Biochemist: One tyrosine stands out in this site. It lies on a helix in the middle of the patch, the only tyrosine there, and all three binding loops of the binder reach it. The target is p-cresol methylhydroxylase, a bacterial enzyme, and the chain shown may be only one domain of it. The binder is a nanobody. Both are numbered straight along the chain, with no antibody scheme.
Target sequence: MKSAIRTTIAMAALLGAALPAAGAEPEGKEVFDRYCIHCHGPGNETPGTLQLARTRGKELALLTERTDLAPEYIRHVVRHGLRSMPAFVPSELTDAHLEALVRYLTAGR
Starting nanobody, our first parent sequence: QVQLVESGGGLVQPGRSLRLSCAASGYTVSDYSHAWYRQAPGKQRELVASIFEDGITIYADSVKGRFTISRDNGKNTVYLQMNSLKPEDTAVYYCNVLDRRYWGQGTQVTVSS

Structural biologist: That tyrosine is the target's Tyr73. Around it are Glu72, His76 and His80 on the helix, Arg56 on another helix, and loops holding Arg66, Asp68, Ala70, Leu82 and Arg83. Keep in mind that the structures are computed models, and every change in binding is a prediction, not a measurement.

Biochemist: Start in CDR3 with Asp99→Gly. What does the aspartate touch, and is complex formation favoured or disfavoured by the replacement?

Structural biologist: Asp99 forms a salt bridge with the target's Arg56, hydrogen-bonds to Tyr73, and hydrogen-bonds to Arg66 through its own backbone. Formation is predicted to be disfavoured, plainly so, and the parent sequence stays. Glycine only grazes Leu60, Arg66 and Tyr73. The likely reason is that it has no charge to offer Arg56.

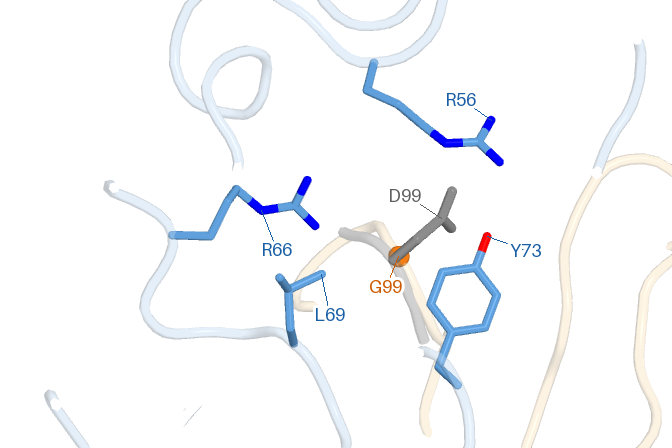
Close-up of Asp99→Gly, with the old side chain in gray, the new one in orange and the target's Arg56, Arg66, Leu69 and Tyr73 in blue. Dashes in these pictures mark polar contacts in a single prediction; the discussion ignores those that don't recur across predictions.

Biochemist: Next is Ser50→Tyr in CDR2. The serine makes only slight contact with the target's Glu72. Would you rate the replacement positive, negative or null for affinity?

Structural biologist: Negative, most likely, so the parent sequence is kept. The tyrosine does pack against Ala70 and Glu72, but the modelled pose shifts. Binder Tyr37 loses its hydrogen bond to Glu72, Phe52 leaves Glu72, and Leu98 leaves Tyr73. Perhaps the larger side chain crowds a spot that suits a small one.

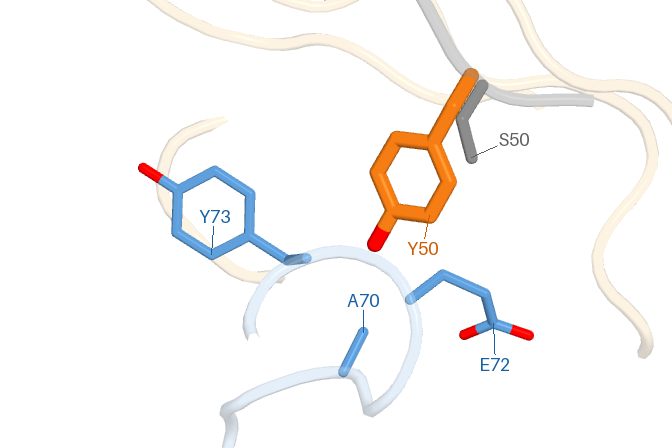
Close-up of Ser50→Tyr, with the target's Ala70, Glu72 and Tyr73.

Biochemist: Also in CDR2, Asp54→Lys. Is this mutant a worse binder than the parent sequence?

Structural biologist: Asp54 starts with a hydrogen bond to the target's His76. Yes, the mutant is expected to bind worse, and it is not carried forward. Lysine comes only marginally near His80 and Arg83, and the bond to His76 is gone. A positive charge is probably unwelcome so close to Arg83.

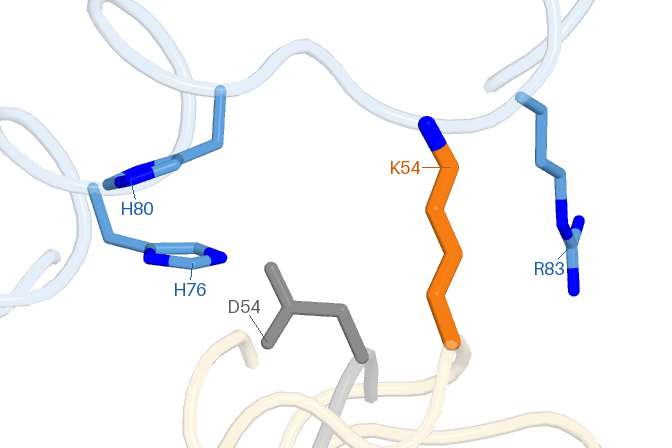
Close-up of Asp54→Lys, with the target's His76, His80 and Arg83.

Biochemist: Same position, but an aromatic: Asp54→Tyr. The hydrogen bond to His76 is again what is at stake. How does this mutant bind compared with the parent sequence?

Structural biologist: Much more weakly, by prediction, so the parent sequence remains. The model settles on no reliable placement for this complex, so there are no new contacts to interpret. Tyrosine is bulkier than aspartate and carries no negative charge, and either difference could matter.

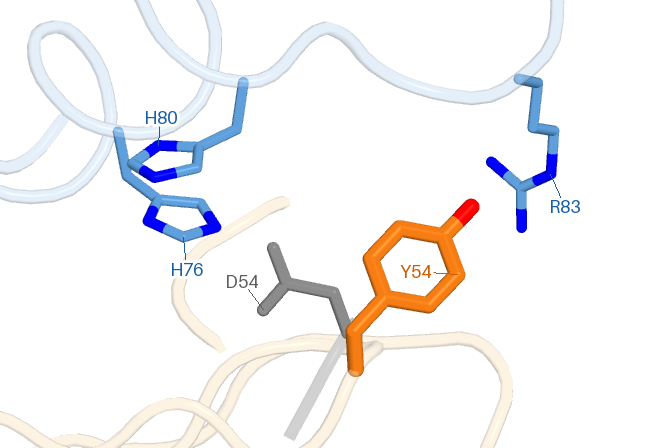
Close-up of Asp54→Tyr, the mutant laid onto the earlier pose, with the target's His76, His80 and Arg83.

Biochemist: Turn to CDR1 and Asp31→Met. Is it tolerated without loss of affinity?

Structural biologist: Asp31 sits at the edge, with only slight contact to the target's Arg56 and Arg83. Yes, it is tolerated, with predicted affinity about unchanged. With no gain, the parent sequence stays as it was. Methionine makes the same faint contacts, which suggests that the aspartate's charge contributes little here.

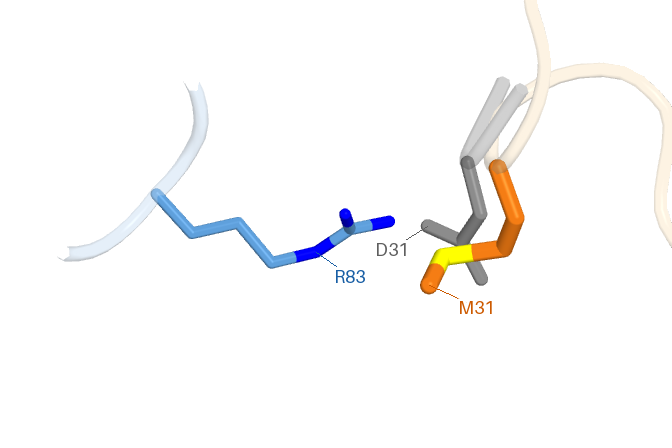
Close-up of Asp31→Met, with the target's Arg83.

Biochemist: Back in CDR2, Phe52 packs against Glu72, Tyr73 and His76 of the target. Is complex formation favoured or disfavoured by Phe52→Asp?

Structural biologist: Strongly disfavoured, according to the prediction, and the replacement is dropped. No trustworthy pose emerges, so the contacts cannot say why. A fair inference is that a small, charged side chain cannot replace an aromatic ring against Tyr73.

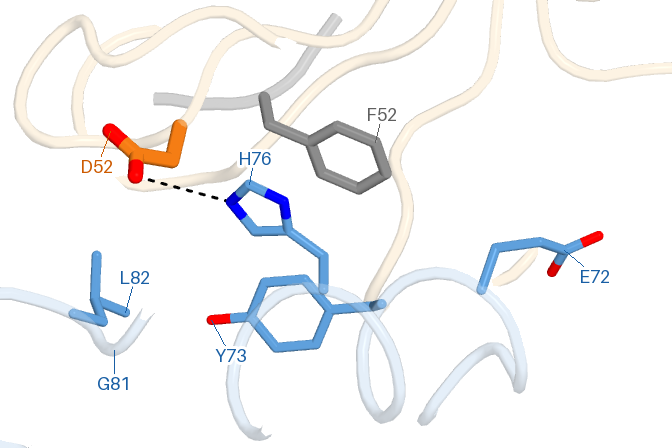
Close-up of Phe52→Asp, with the target's Glu72, Tyr73, His76, Gly81 and Leu82.

Biochemist: Now Arg101→Leu in CDR3. The arginine packs on the target's Asp68 and forms a salt bridge with it. Positive, negative or null?

Structural biologist: Positive, most likely, and by a clear step, so this mutant becomes the new parent sequence. Leu101 packs on Asp68 and Ala70, and its backbone hydrogen-bonds to the backbone of Asp68. Leu98 gains a similar backbone bond with Ala70. There are losses too: the salt bridge, Phe52's packing on Glu72, and Asp99's hydrogen bond to Tyr73. Apolar contact with Ala70 may outweigh them.

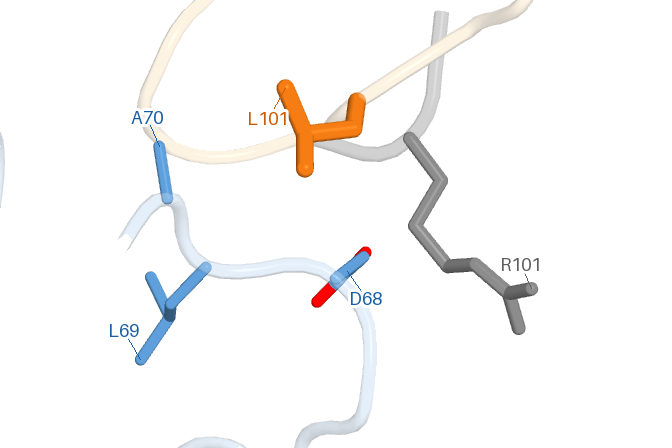
Close-up of Arg101→Leu, the old binder laid onto the new pose, with the target's Asp68, Leu69 and Ala70.

Biochemist: With Leu101 in place, try Tyr32→Phe in CDR1. It removes just a hydroxyl. Is the mutant a worse binder than the parent sequence?

Structural biologist: In this parent, Tyr32 packs on the target's Arg56. No, the mutant is predicted to bind about the same, and the parent sequence is unchanged. Phenylalanine packs on Arg56 just as tyrosine does, so the ring seems to matter more than the hydroxyl.

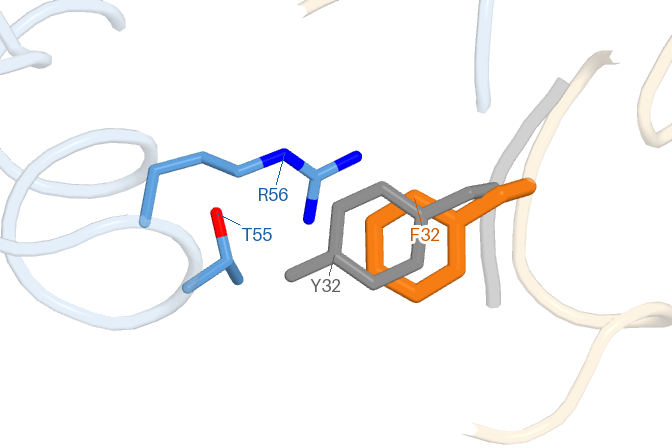
Close-up of Tyr32→Phe, with the target's Thr55 and Arg56.

Biochemist: Its neighbour Ser33 packs on the central Tyr73. How does the Ser33→Phe mutant bind compared with the parent sequence?

Structural biologist: More weakly, in the prediction, so Ser33 stays. This happens even though phenylalanine touches more of the target, packing on Ala70, Glu72 and Tyr73. Elsewhere, Tyr37 loses its hydrogen bond to Glu72, Ile56 loses His80, and Leu98 loses its backbone bond with Ala70. The added bulk probably disturbs its neighbours.

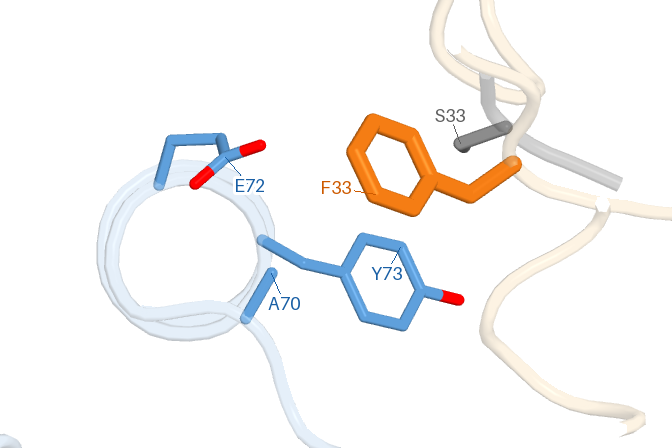
Close-up of Ser33→Phe, with the target's Ala70, Glu72 and Tyr73.

Biochemist: Asp54 once more, still hydrogen-bonded to His76. Glutamine is polar but uncharged. Is Asp54→Gln tolerated without loss of affinity?

Structural biologist: No, some affinity is expected to be lost, and the aspartate is retained. Glutamine only skims His76, Gly81 and Leu82, and the hydrogen bond disappears. Polarity alone does not appear to be enough here; the negative charge may be what suits His76.

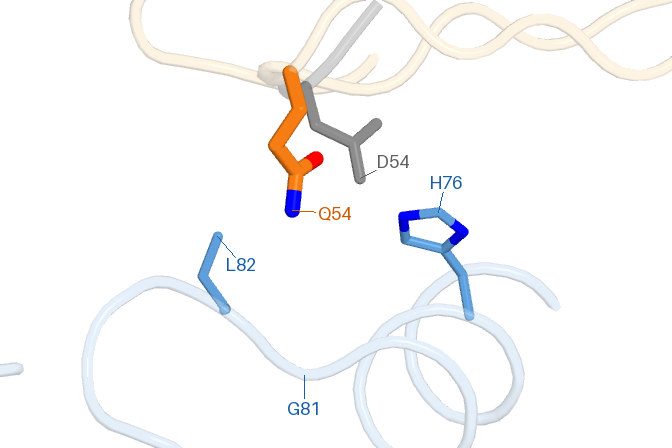
Close-up of Asp54→Gln, with the target's His76, Gly81 and Leu82.

Biochemist: Leu98 in CDR3 now packs on Ala70, Glu72 and Tyr73, and its backbone bonds to that of Ala70. Leu98→Ile keeps the side chain apolar and the same size. Is complex formation favoured or disfavoured?

Structural biologist: Disfavoured, and by a wide margin in the prediction, so Leu98 is kept. Isoleucine still packs on Tyr73 but loses Ala70 and Glu72, along with the backbone bond. Leu101 also loses its backbone bond with Asp68 and its packing on Ala70. Since the two side chains differ only in where they branch, shape is the likely issue.

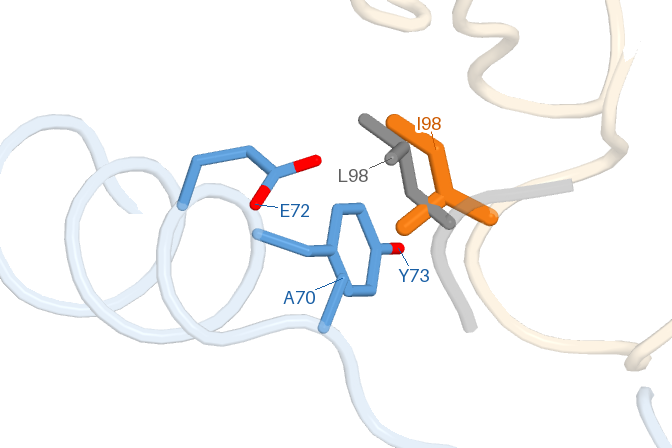
Close-up of Leu98→Ile, with the target's Ala70, Glu72 and Tyr73.

Biochemist: In CDR2, Glu53 forms a salt bridge with Arg56, hydrogen-bonds to Tyr73 and packs on Leu82, all on the target. Rate Glu53→Pro for affinity.

Structural biologist: Negative, most likely, and heavily so; the parent sequence stands. Proline keeps no lasting contact with the target. Binder Arg100 picks up a salt bridge with Asp68, which evidently does not compensate in the prediction. Proline's side chain can neither pair with an arginine nor hydrogen-bond to Tyr73.

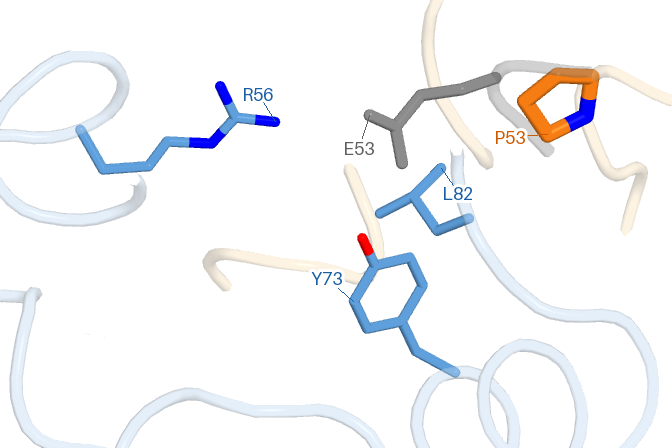
Close-up of Glu53→Pro, with the target's Arg56, Tyr73 and Leu82.

Biochemist: Phe52 again, this time to a larger aromatic: Phe52→Trp. In the current parent it packs on Tyr73 and His76. Is the mutant a worse binder?

Structural biologist: Yes, far worse by prediction, and Phe52 remains. As with aspartate here, the model finds no dependable pose, so the contacts leave the cause open. Tryptophan keeps the aromatic character, so size is the natural suspect.

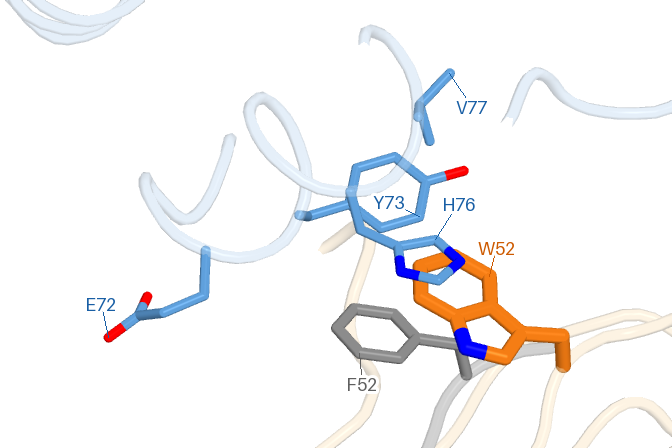
Close-up of Phe52→Trp, with the target's Glu72, Tyr73, His76 and Val77.

Biochemist: Leu98→Asn puts a polar side chain where leucine packs on Ala70, Glu72 and Tyr73. How does this mutant bind compared with the parent sequence?

Structural biologist: Much more weakly, as modelled, so it goes no further. Asparagine has only a faint contact with Asp68. The backbone bond to Ala70 is lost, and so are Leu101's backbone bond to Asp68 and packing on Ala70. A polar amide is presumably a poor substitute for leucine's apolar packing.

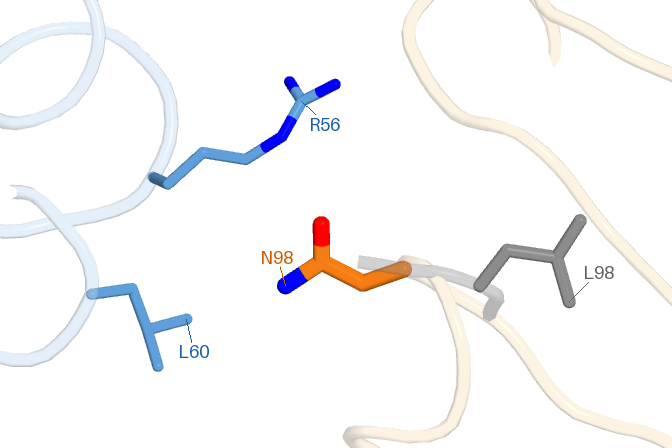
Close-up of Leu98→Asn, the old binder laid onto the new pose, with the target's Arg56 and Leu60.

Biochemist: Between them sits Arg100, which packs on the target's Leu60 and shares a backbone hydrogen bond with Asp68. Is Arg100→Gly tolerated without loss of affinity?

Structural biologist: No, the prediction is a plain loss, and the arginine stays. Glycine just brushes Thr55, in a different pose. It has no side chain to cover Leu60, though with the whole pose changed, that can be only part of the explanation.

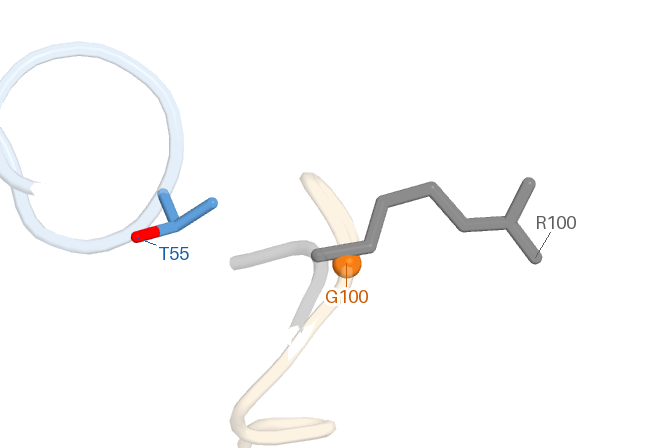
Close-up of Arg100→Gly, the old binder laid onto the new pose, with the target's Thr55.

Biochemist: Asp31 returns, now as Asp31→Thr. In the current parent, its backbone hydrogen-bonds to Arg56. Is complex formation favoured or disfavoured?

Structural biologist: Favoured, by a clear predicted step, and this mutant becomes the parent sequence. Thr31 keeps the same backbone bond, and Phe52 regains its packing on Glu72. The contacts do not really explain the gain. Losing the charge is not a sufficient reason, since methionine also lost it and made no difference in the earlier parent.

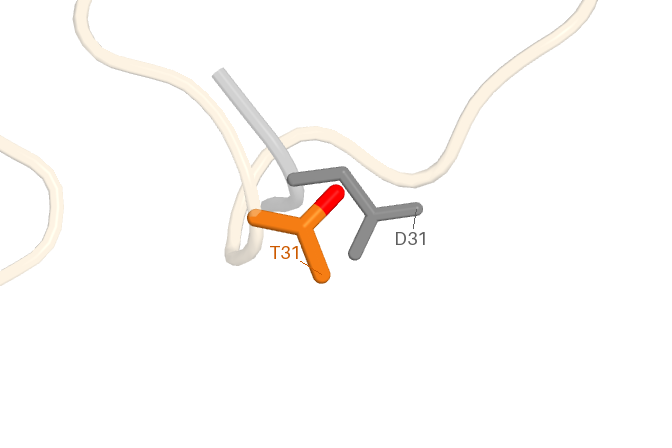
Close-up of Asp31→Thr, where no target residue is close enough to be drawn.

Biochemist: Now Ser33→Trp, at the serine that packs on Tyr73. Positive, negative or null for affinity?

Structural biologist: Negative, most likely, and by a large margin, so the parent sequence is unchanged. Tryptophan packs on Ala70, Glu72 and Tyr73. Meanwhile, Thr31 loses its backbone bond to Arg56, and Leu98 loses both its backbone bond and its packing on Ala70. As with phenylalanine, the extra bulk seems to cost more around it than it earns.

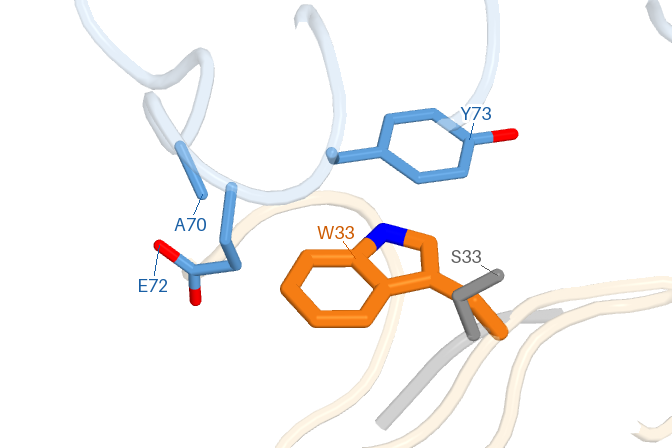
Close-up of Ser33→Trp, with the target's Ala70, Glu72 and Tyr73.

Biochemist: Which sequence is the overall best, then?

Structural biologist: The one carrying Arg101→Leu and Asp31→Thr. It is predicted to bind far better than the starting nanobody, though confidence in its modelled interface is only moderate.
Best sequence: QVQLVESGGGLVQPGRSLRLSCAASGYTVSTYSHAWYRQAPGKQRELVASIFEDGITIYADSVKGRFTISRDNGKNTVYLQMNSLKPEDTAVYYCNVLDRLYWGQGTQVTVSS

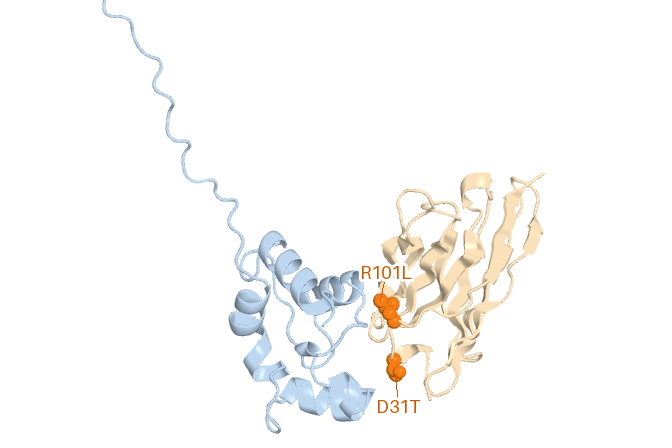
The whole final complex, with the target in pale blue, the binder in pale orange, and the side chains that differ from the start as orange spheres.

Biochemist: What does this target want from a binder?

Structural biologist: Around Tyr73, the predictions favor a snug apolar core. Position 98 wants leucine itself, as both isoleucine and asparagine fall far behind. Position 52 favors phenylalanine over both a small acid and a larger aromatic. Position 101 does better with leucine than with arginine, beside Ala70.

Biochemist: And the charged rim?

Structural biologist: The target offers arginines and histidines there, and acids on the binder suit them. Asp54 faces His76, and lysine, tyrosine and glutamine all do worse. Glu53 and Asp99 pair with arginines, though each was tested with only one replacement, proline and glycine respectively. Arg100 seems useful over Leu60, again on the evidence of glycine alone.

Biochemist: Where is there freedom, and what should be avoided?

Structural biologist: Position 32 needs a ring to lie on Arg56, with or without the hydroxyl. Position 31 is permissive, and threonine is favored there for reasons the contacts leave unclear. Positions 33 and 50 favor a small serine: larger aromatics there touch more of the target, yet are predicted to bind worse. So avoid bulk beside Tyr73 that displaces its neighbours, a positive charge at position 54, and polar side chains at position 98. Above all, judge a replacement by what the whole interface keeps, not only by the contacts it adds.